User: The target is 8-oxo-dGTP diphosphatase from a Planctomycetales bacterium, possibly just one domain of it, and the binder is a nanobody.

Target sequence: MSEPTRIGIAVVEHHGRFLVGRRGTDASLAGKAEFPGGKALPTESPAEAARRECEEETGLPVRIAAAYPTHVEAYEHDTVELHFFACELTQPSDDPCPEPLPPFRWVTRAELAELDFPSGNRHLLRFLTAATQIRQATDSPS

Starting nanobody: DVQLQESGGGLVQAGGSLRLSCAASGSLFDFYSVGWWRQAPGKEREFVARIFKSGNTYLADSVKGRFTISIDSAENTLALQMNRLKPEDTAVYYCFAFKGQIYWGQGTQVTVSS

The two are predicted to dock like this:
Amino acid sequence: MSEPTRIGIAVVEHHGRFLVGRRGTDASLAGKAEFPGGKALPTESPAEAARRECEEETGLPVRIAAAYPTHVEAYEHDTVELHFFACELTQPSDDPCPEPLPPFRWVTRAELAELDFPSGNRHLLRFLTAATQIRQATDSPS
Amino acid sequence: DVQLQESGGGLVQAGGSLRLSCAASGSLFDFYSVGWWRQAPGKEREFVARIFKSGNTYLADSVKGRFTISIDSAENTLALQMNRLKPEDTAVYYCFAFKGQIYWGQGTQVTVSS
């Protein structure tokens, strides 16, 4: 019986845009959209992993602002715990969207709704994009 | 003091192949990631490929299926294998390394003729 794999994921929102990348060519689900993140080291919490992986992958330092509900994905021979965290940039900037390292980029909430994420993200994405879907169906001009 | 040195650039006919290498003054595994950018005349510097020490790779859409990025851990070198080259691939290719900040190499010219 193996220990579950704990993944820390940074959901970084800045000026109404989200920091999103694309899964690598050698990873499972290659080409799908992803938030910054990765496996927690044995000595760190999933929140610490989310913070560390975000900086390493994107070049943008963040702090944890809140936790979203954890999602557990069960596979035949493994269990994966997806720990999502709302994150904020720690560096002061007049730049509304400081440039991350590729393949990460800033996307609008509307674009977020169109991206193809792995299924384990579906509940989070429904929450994050609900206002966009309601706005588009009933929207008044801003 | 990080120093990066590219090699392997040159002139090649369209459809041909080149292999670029980048040597670092220290271990490539001391960085979060290493990779390649390129700059064509009159254009902004463009991302090409990035590899993490875990082996995860990212490639720009314009080079997917044609280019491969790798690290030779025994030789401590970063490589970019470029196949089916097109004239649009003509650029100065820069090695980069990232740890808190970006370090750039001097660049090596790749020219693809028709």

Where do they meet?

Advisor: At an acidic helical stretch of the target, carrying Glu53, Glu55, Glu56 and Glu57. Nearby loops contribute Arg22 to Thr25 and a hydrophobic patch from Leu101 to Phe104. Numbering runs sequentially along each chain, with no antibody scheme. All structures and outcomes here are computed predictions, untested by experiment.

User: The first candidate has aspartate in place of the nanobody's Tyr32, which rests against target Glu56 from CDR1. Is the effect on affinity positive, negative or null?

Advisor: Strongly negative, by prediction, and no reliable binding pose emerges. Aspartate gives up the ring's broad surface and probably repels the acidic helix.

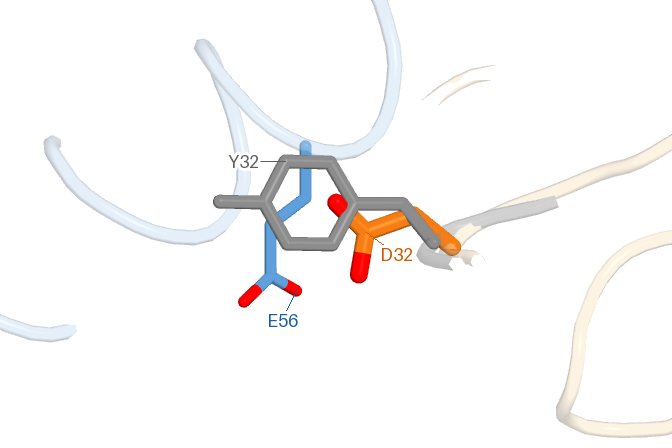
Aspartate in place of Tyr32 near target Glu56, with the old side chain gray, the new one orange and target residues blue. Throughout, dashed lines are the polar contacts of just the one model drawn; the text counts only contacts that most of the models share.

User: Tyr58 in CDR2 touches target Arg23, Gly24 and Pro103 and hydrogen-bonds to Glu34. With aspartate in its place, is the nanobody a weaker or stronger partner?

Advisor: Far weaker, the prediction says, with no dependable pose. A short carboxylate likely can't cover that surface and would sit poorly near target Glu34.

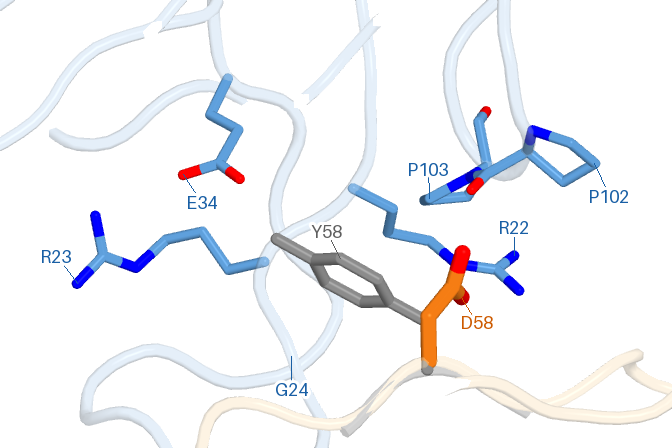
Aspartate in place of Tyr58, overlaid on the earlier pose, with target Arg23, Gly24, Glu34 and Pro103.

User: Take glutamine in place of Leu59, which grazes target Arg22 and Thr25, plus leucine in place of Phe98, which lies against target Glu56, Gly59 and Leu101. Should I worry about binding?

Advisor: Yes, it is predicted to worsen greatly, and the complex can't be modelled with confidence. Losing the CDR3 ring may leave a gap, but either mutation could be responsible.

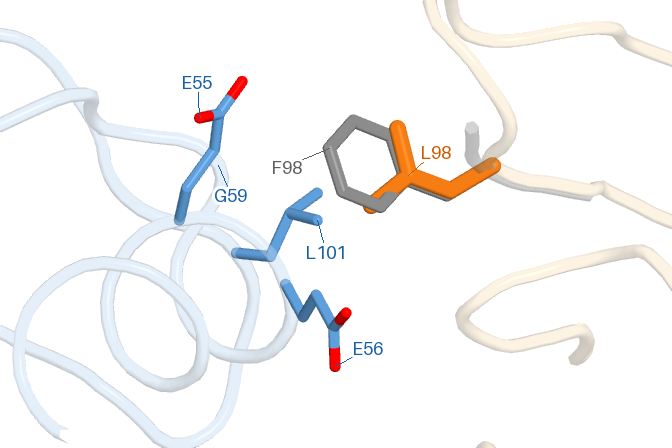
Leucine in place of Phe98, overlaid on the earlier pose, with target Glu56, Gly59 and Leu101.

User: Arg50 in CDR2 hydrogen-bonds to the backbone of target Glu56, Glu57 and Pro102, and leans on Leu101. What is the effect of asparagine in its place?

Advisor: The predicted effect is sharply negative, with no convincing pose. Asparagine can donate hydrogen bonds, but it is neutral and probably too short to bridge the target's helix and loop.

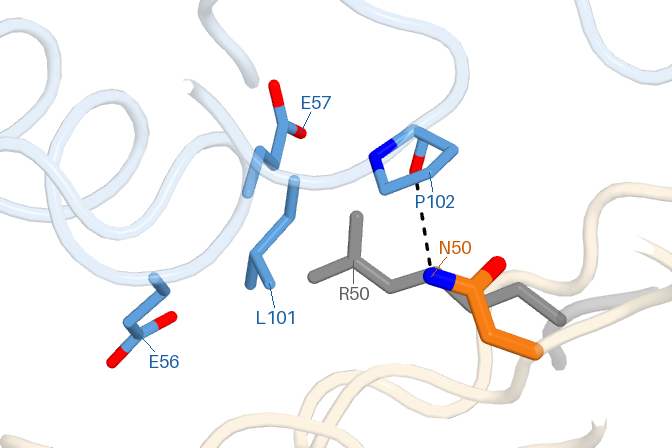
Asparagine in place of Arg50, with target Glu56, Glu57, Leu101 and Pro102.

User: What about leucine in place of that same Arg50, with tyrosine in place of Gly55, which has no lasting target contact? Weaker or stronger?

Advisor: Much weaker, it appears from the modelling, and again the pose is uncertain. Leucine's side chain can't form arginine's hydrogen bonds, though the tyrosine may contribute too.

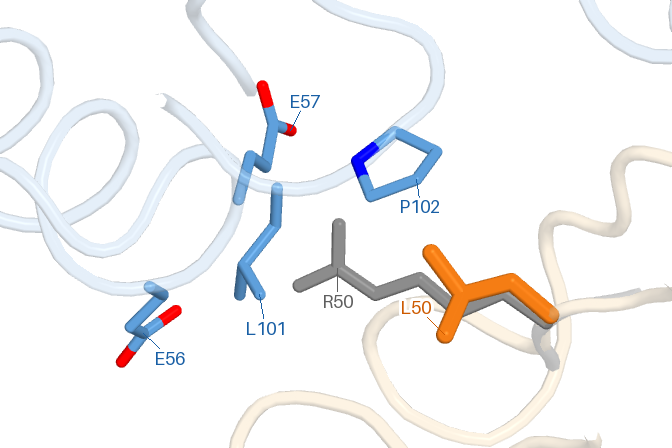
Leucine in place of Arg50, with target Glu56, Glu57, Leu101 and Pro102.

User: Consider serine in place of Phe52, which presses on target Glu57, and lysine in place of Gln101, which has no consistent contact. Should I worry about binding?

Advisor: No, it is predicted to improve, making this the best design so far. Ser52 hydrogen-bonds to target Glu57, while Lys101 stays clear of the target. The pose shifts: the nanobody's Tyr32 reaches target Glu55, its Lys53 meets Glu56, and its Ser54 hydrogen-bonds to Glu53. Meanwhile its Arg50 loses the bond to target Glu56, and its Tyr58 leaves Arg23 and Gly24. The smaller serine may let CDR2 settle against the helix, and lysine's charge may help from afar, but neither is tested alone.

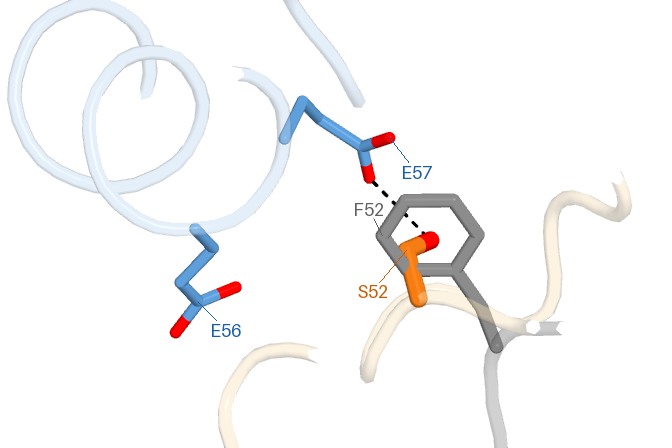
Serine in place of Phe52, with target Glu56 and Glu57.

User: Building on that, take arginine in place of Lys53, which touches target Glu56, and tryptophan in place of Tyr58, which now hydrogen-bonds to target Glu57 and covers Pro103 and Phe104. Positive, negative or null?

Advisor: Positive, by prediction, so both mutations join the best design so far. Arg53 adds a salt bridge to target Glu56. Trp58 lies against target Glu57, Pro103 and Phe104 and hydrogen-bonds to Glu34. The nanobody's Phe47 also reaches target Pro103 and its Lys64 bonds to the Arg23 backbone, though its Ser52 loses the Glu57 bond. Charge pairing and a broader ring are both plausible causes.

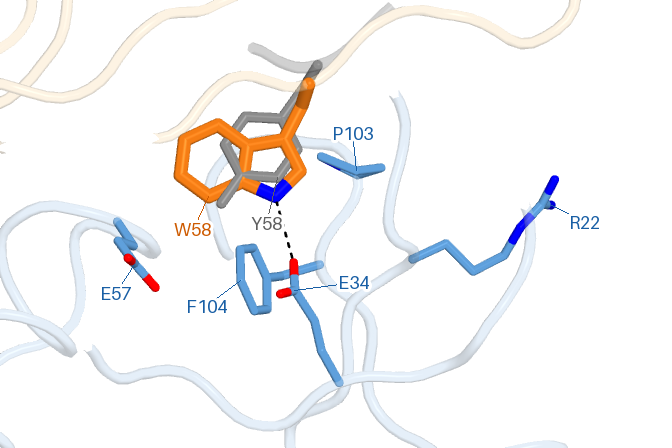
Tryptophan in place of Tyr58, with target Glu34, Glu57, Pro103 and Phe104.

User: Ser33 in CDR1 only brushes target Glu56 and Leu101. Does arginine in its place make a weaker or stronger partner?

Advisor: A far weaker one is predicted, without a trustworthy pose. The charge would seem to suit the helix, so the likelier problem is lack of room.

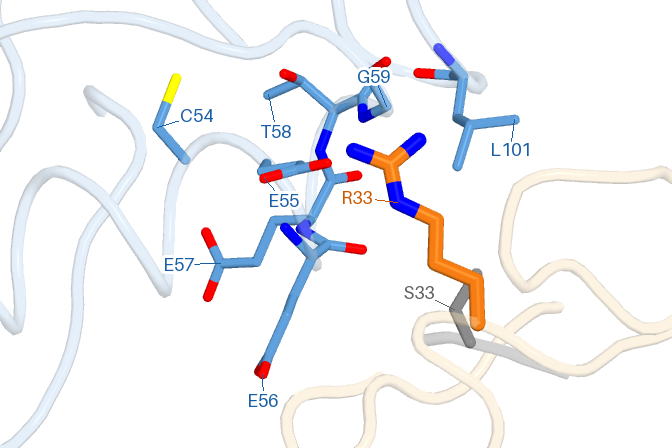
Arginine in place of Ser33, overlaid on the earlier pose, with target Glu56 and Leu101.

User: Leu59 now rests on target Thr25. Is lysine in its place anything to worry about?

Advisor: No, predicted binding is about the same, and the best design so far keeps leucine. Lys59 forms a salt bridge with target Asp26, while the nanobody's Lys64 loses its bond to the target's Arg23 backbone. These changes may offset each other.

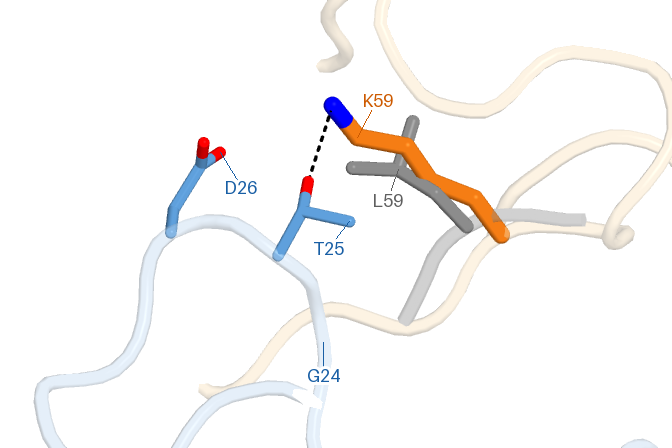
Lysine in place of Leu59, with target Gly24, Thr25 and Asp26.

User: Here is histidine in place of Thr57, which hydrogen-bonds to target Thr25, with arginine in place of Trp58, the ring on target Pro103 and Phe104. Which way does affinity go?

Advisor: Steeply down in the prediction, with no credible pose. A flexible, charged chain is probably a poor substitute for a ring on that hydrophobic patch, but histidine's share is unknown.

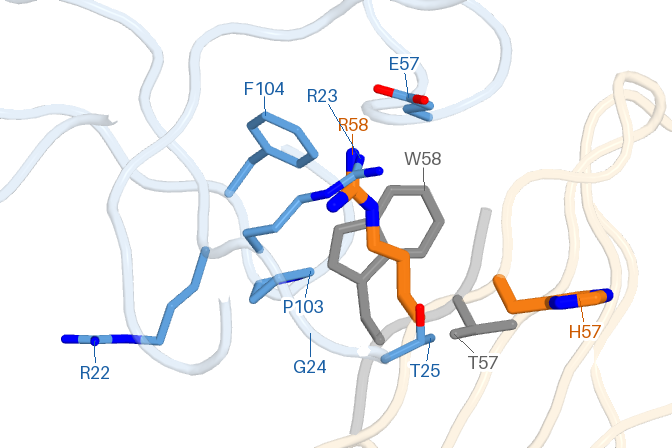
Arginine in place of Trp58 and histidine in place of Thr57, with target Thr25, Glu57, Pro103 and Phe104.

User: Arg50 still holds the backbone of target Glu57 and Pro102 and touches Leu101. Is a candidate with tyrosine in its place weaker or stronger?

Advisor: Much weaker, as modelled, and it finds no reliable pose. Tyrosine is long, but its lone hydroxyl probably can't replace a charged group that donates several hydrogen bonds.

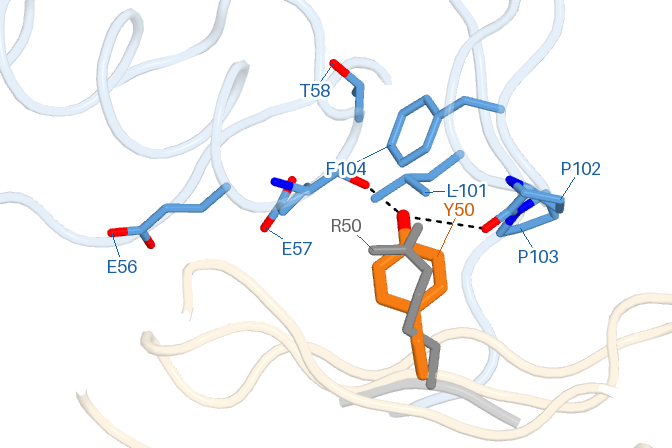
Tyrosine in place of Arg50, with target Glu57, Leu101 and Pro102.

User: Tyr32 now lies against target Glu55 and Glu56, and Phe96 against target Leu101. Should I worry about proline in place of Tyr32 with tyrosine in place of Phe96?

Advisor: Yes, binding is predicted to fall a long way. Pro32 keeps only target Glu56, Tyr96 has no stable contact, and the nanobody's Lys64 loses its bond to target Arg23. Reduced coverage of either the helix or the hydrophobic patch could explain it.

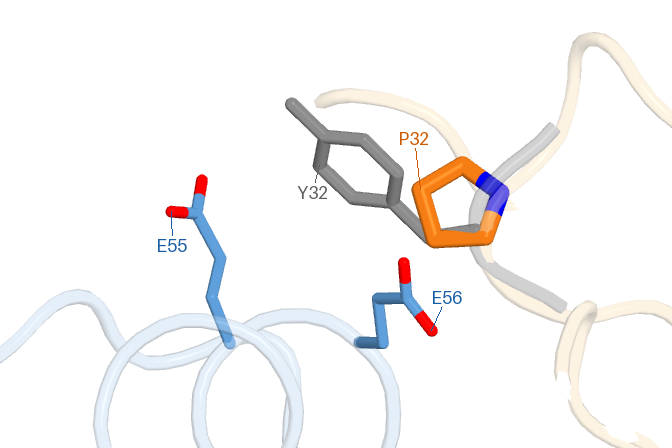
Proline in place of Tyr32, with target Glu55 and Glu56.

User: And valine in place of Arg50, the link to the backbone of target Glu57 and Pro102? Positive, negative or null?

Advisor: Heavily negative, the model predicts, with no confident placement. Like the other replacements here, valine presumably lacks arginine's combination of reach, charge and hydrogen bonding.

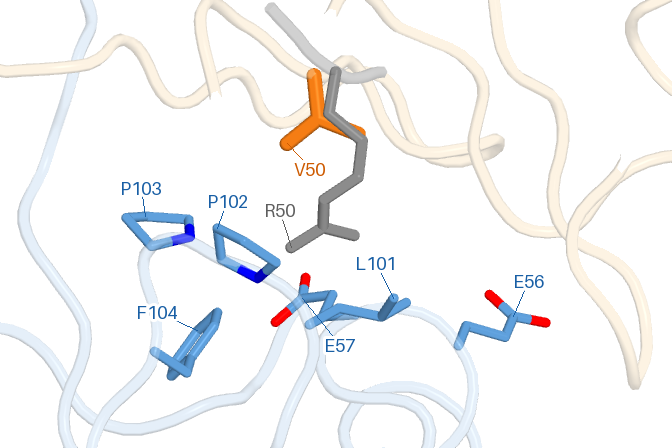
Valine in place of Arg50, with target Glu57, Leu101 and Pro102.

User: Take glycine in place of Ser52, now just skimming target Glu57, and tyrosine in place of Trp58, which bonds to target Glu34 and covers Glu57, Pro103 and Phe104. Weaker or stronger?

Advisor: Far weaker, according to the prediction. Gly52 makes no lasting contact. Tyr58 keeps target Pro103 and Phe104 but hydrogen-bonds to Glu57 instead of Glu34. The nanobody's Phe47 comes off target Pro103, and its Arg53 stops packing against Glu56. Tyrosine serves in earlier designs, so a loop loosened by glycine may matter as well as the smaller ring.

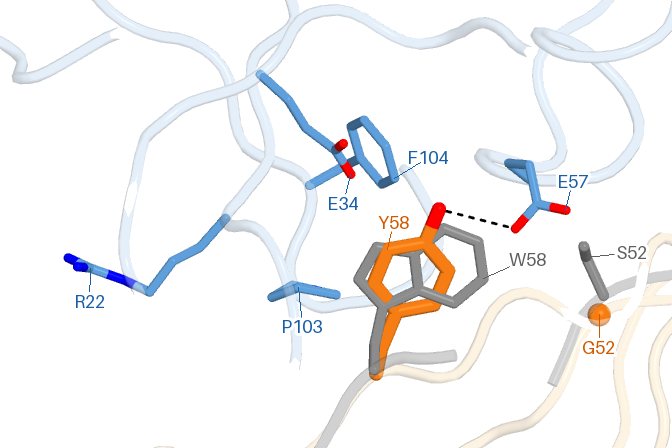
Tyrosine in place of Trp58 and glycine in place of Ser52, with target Glu34, Glu57, Pro103 and Phe104.

User: Ile102 in CDR3 no longer has a regular target contact. Should I worry about lysine in its place?

Advisor: No, it is expected to enhance binding, and this becomes the best design so far. Lys102 only grazes target Leu101. The nanobody's Arg53 loses its packing against target Glu56, and its Lys64 loses the Arg23 bond. These contacts don't explain the gain, though extra positive charge near an acidic site might.

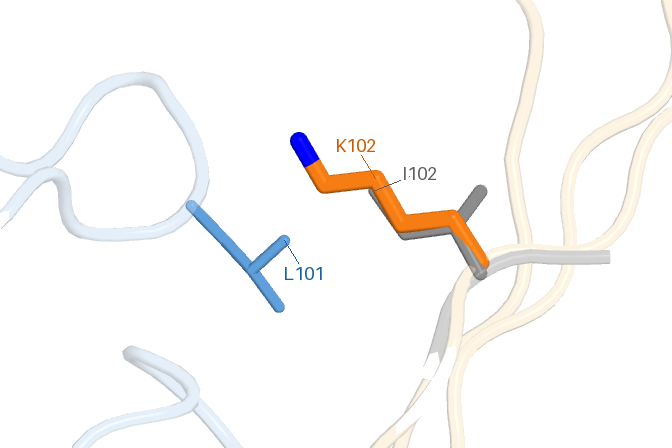
Lysine in place of Ile102, with target Leu101.

User: On that design, take methionine in place of Ser33, which brushes target Glu56 and Leu101, and tyrosine in place of Asn56, which hydrogen-bonds to target Glu57. What is the effect?

Advisor: Strongly negative, as computed. Met33 just touches target Leu101, Tyr56 bonds to the target's Gly24 backbone instead of Glu57, and the nanobody's Trp58 also meets Gly24. Three nanobody contacts go: Tyr32 with target Glu55, Phe47 with Pro103, and Arg50 with Leu101. Added bulk at either position may push the nanobody out of place.

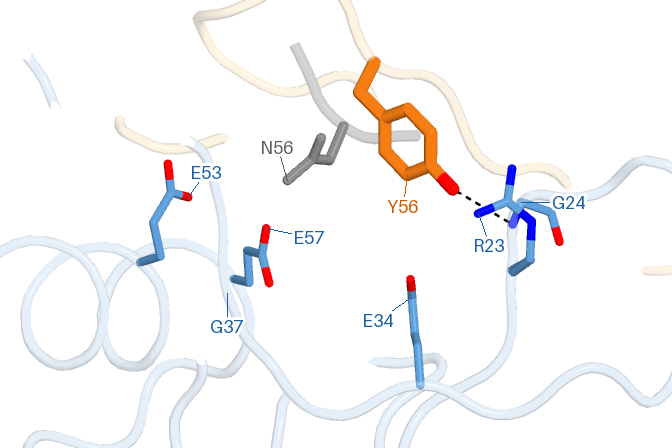
Tyrosine in place of Asn56, with target Gly24 and Glu57.

User: What about tyrosine in place of Arg50, with its bonds to target Glu57 and Pro102, alongside phenylalanine in place of Leu59, which sits on target Thr25? Weaker or stronger?

Advisor: Much weaker is the prediction, with no dependable pose. The tyrosine does similar damage alone, so this says little about phenylalanine.

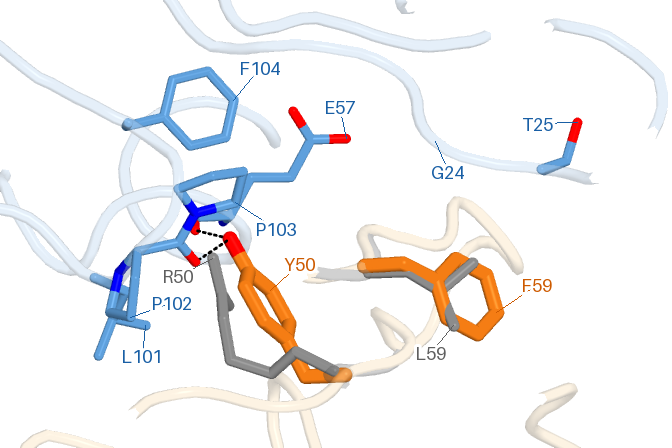
Tyrosine in place of Arg50 and phenylalanine in place of Leu59, with target Thr25, Glu57, Leu101 and Pro102.

User: Should I worry about glycine in place of Ser33, lightly touching target Glu56 and Leu101, with tyrosine in place of Phe96, which rests on that leucine?

Advisor: Yes, a large drop in binding is predicted. Gly33 loses touch and Tyr96 only skims target Leu101, although the nanobody's Tyr32 gains a hydrogen bond to target Glu55. Both candidates carrying Tyr96 lose packing there, suggesting its hydroxyl fits poorly, but each has a second mutation.

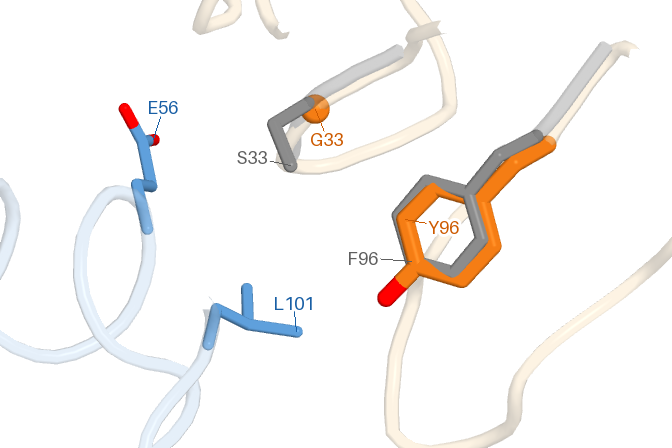
Tyrosine in place of Phe96 and glycine in place of Ser33, with target Glu56 and Leu101.

User: Which design comes out best overall?

Advisor: The one carrying Ser52, Arg53, Trp58, Lys101 and Lys102. It has a confidently modelled interface and is predicted to bind far better than the starting nanobody.

Its sequence: DVQLQESGGGLVQAGGSLRLSCAASGSLFDFYSVGWWRQAPGKEREFVARISRSGNTWLADSVKGRFTISIDSAENTLALQMNRLKPEDTAVYYCFAFKGKKYWGQGTQVTVSS

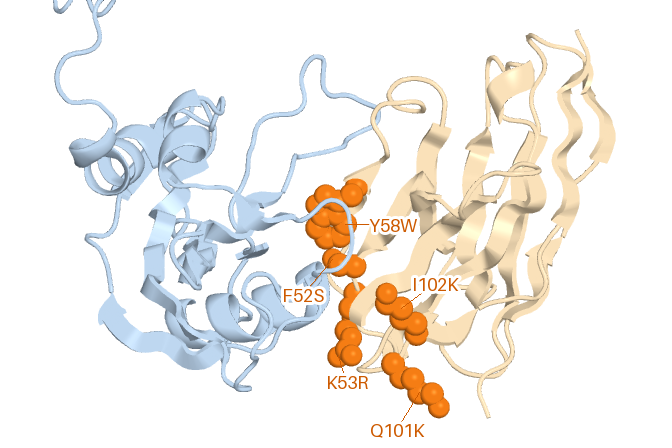
The whole final complex, with the target pale blue, the nanobody pale orange and side chains that differ from the start as orange spheres.

User: So what does this target want from a binder?

Advisor: The predictions favor arginine at nanobody position 50, bridging the backbone of target Glu57 and Pro102. Every replacement tried loses the pose.

Along the acidic helix, they favor positive or neutral polar partners: Arg53 for target Glu56, Ser54 for Glu53 and Asn56 for Glu57, with the Tyr32 ring across Glu55 and Glu56. Serine at nanobody position 52 and lysines in CDR3 accompany gains, though only Lys102 is tested alone.

The hydrophobic loop is met by aromatic rings: the nanobody's Phe96 and Phe98 on target Leu101, its Trp37 and Phe47 on Pro102, and its Trp58 on Pro103 and Phe104. At the edge, its Asp61 pairs with target Arg22, and position 59 accepts leucine or lysine.

The predictions argue against aspartate at nanobody positions 32 and 58, and arginine at 33. Less certainly, since these come from paired mutations, they also discourage other replacements for Ser33, glycine at 52, bulk at 56, and altering Phe96 or Phe98.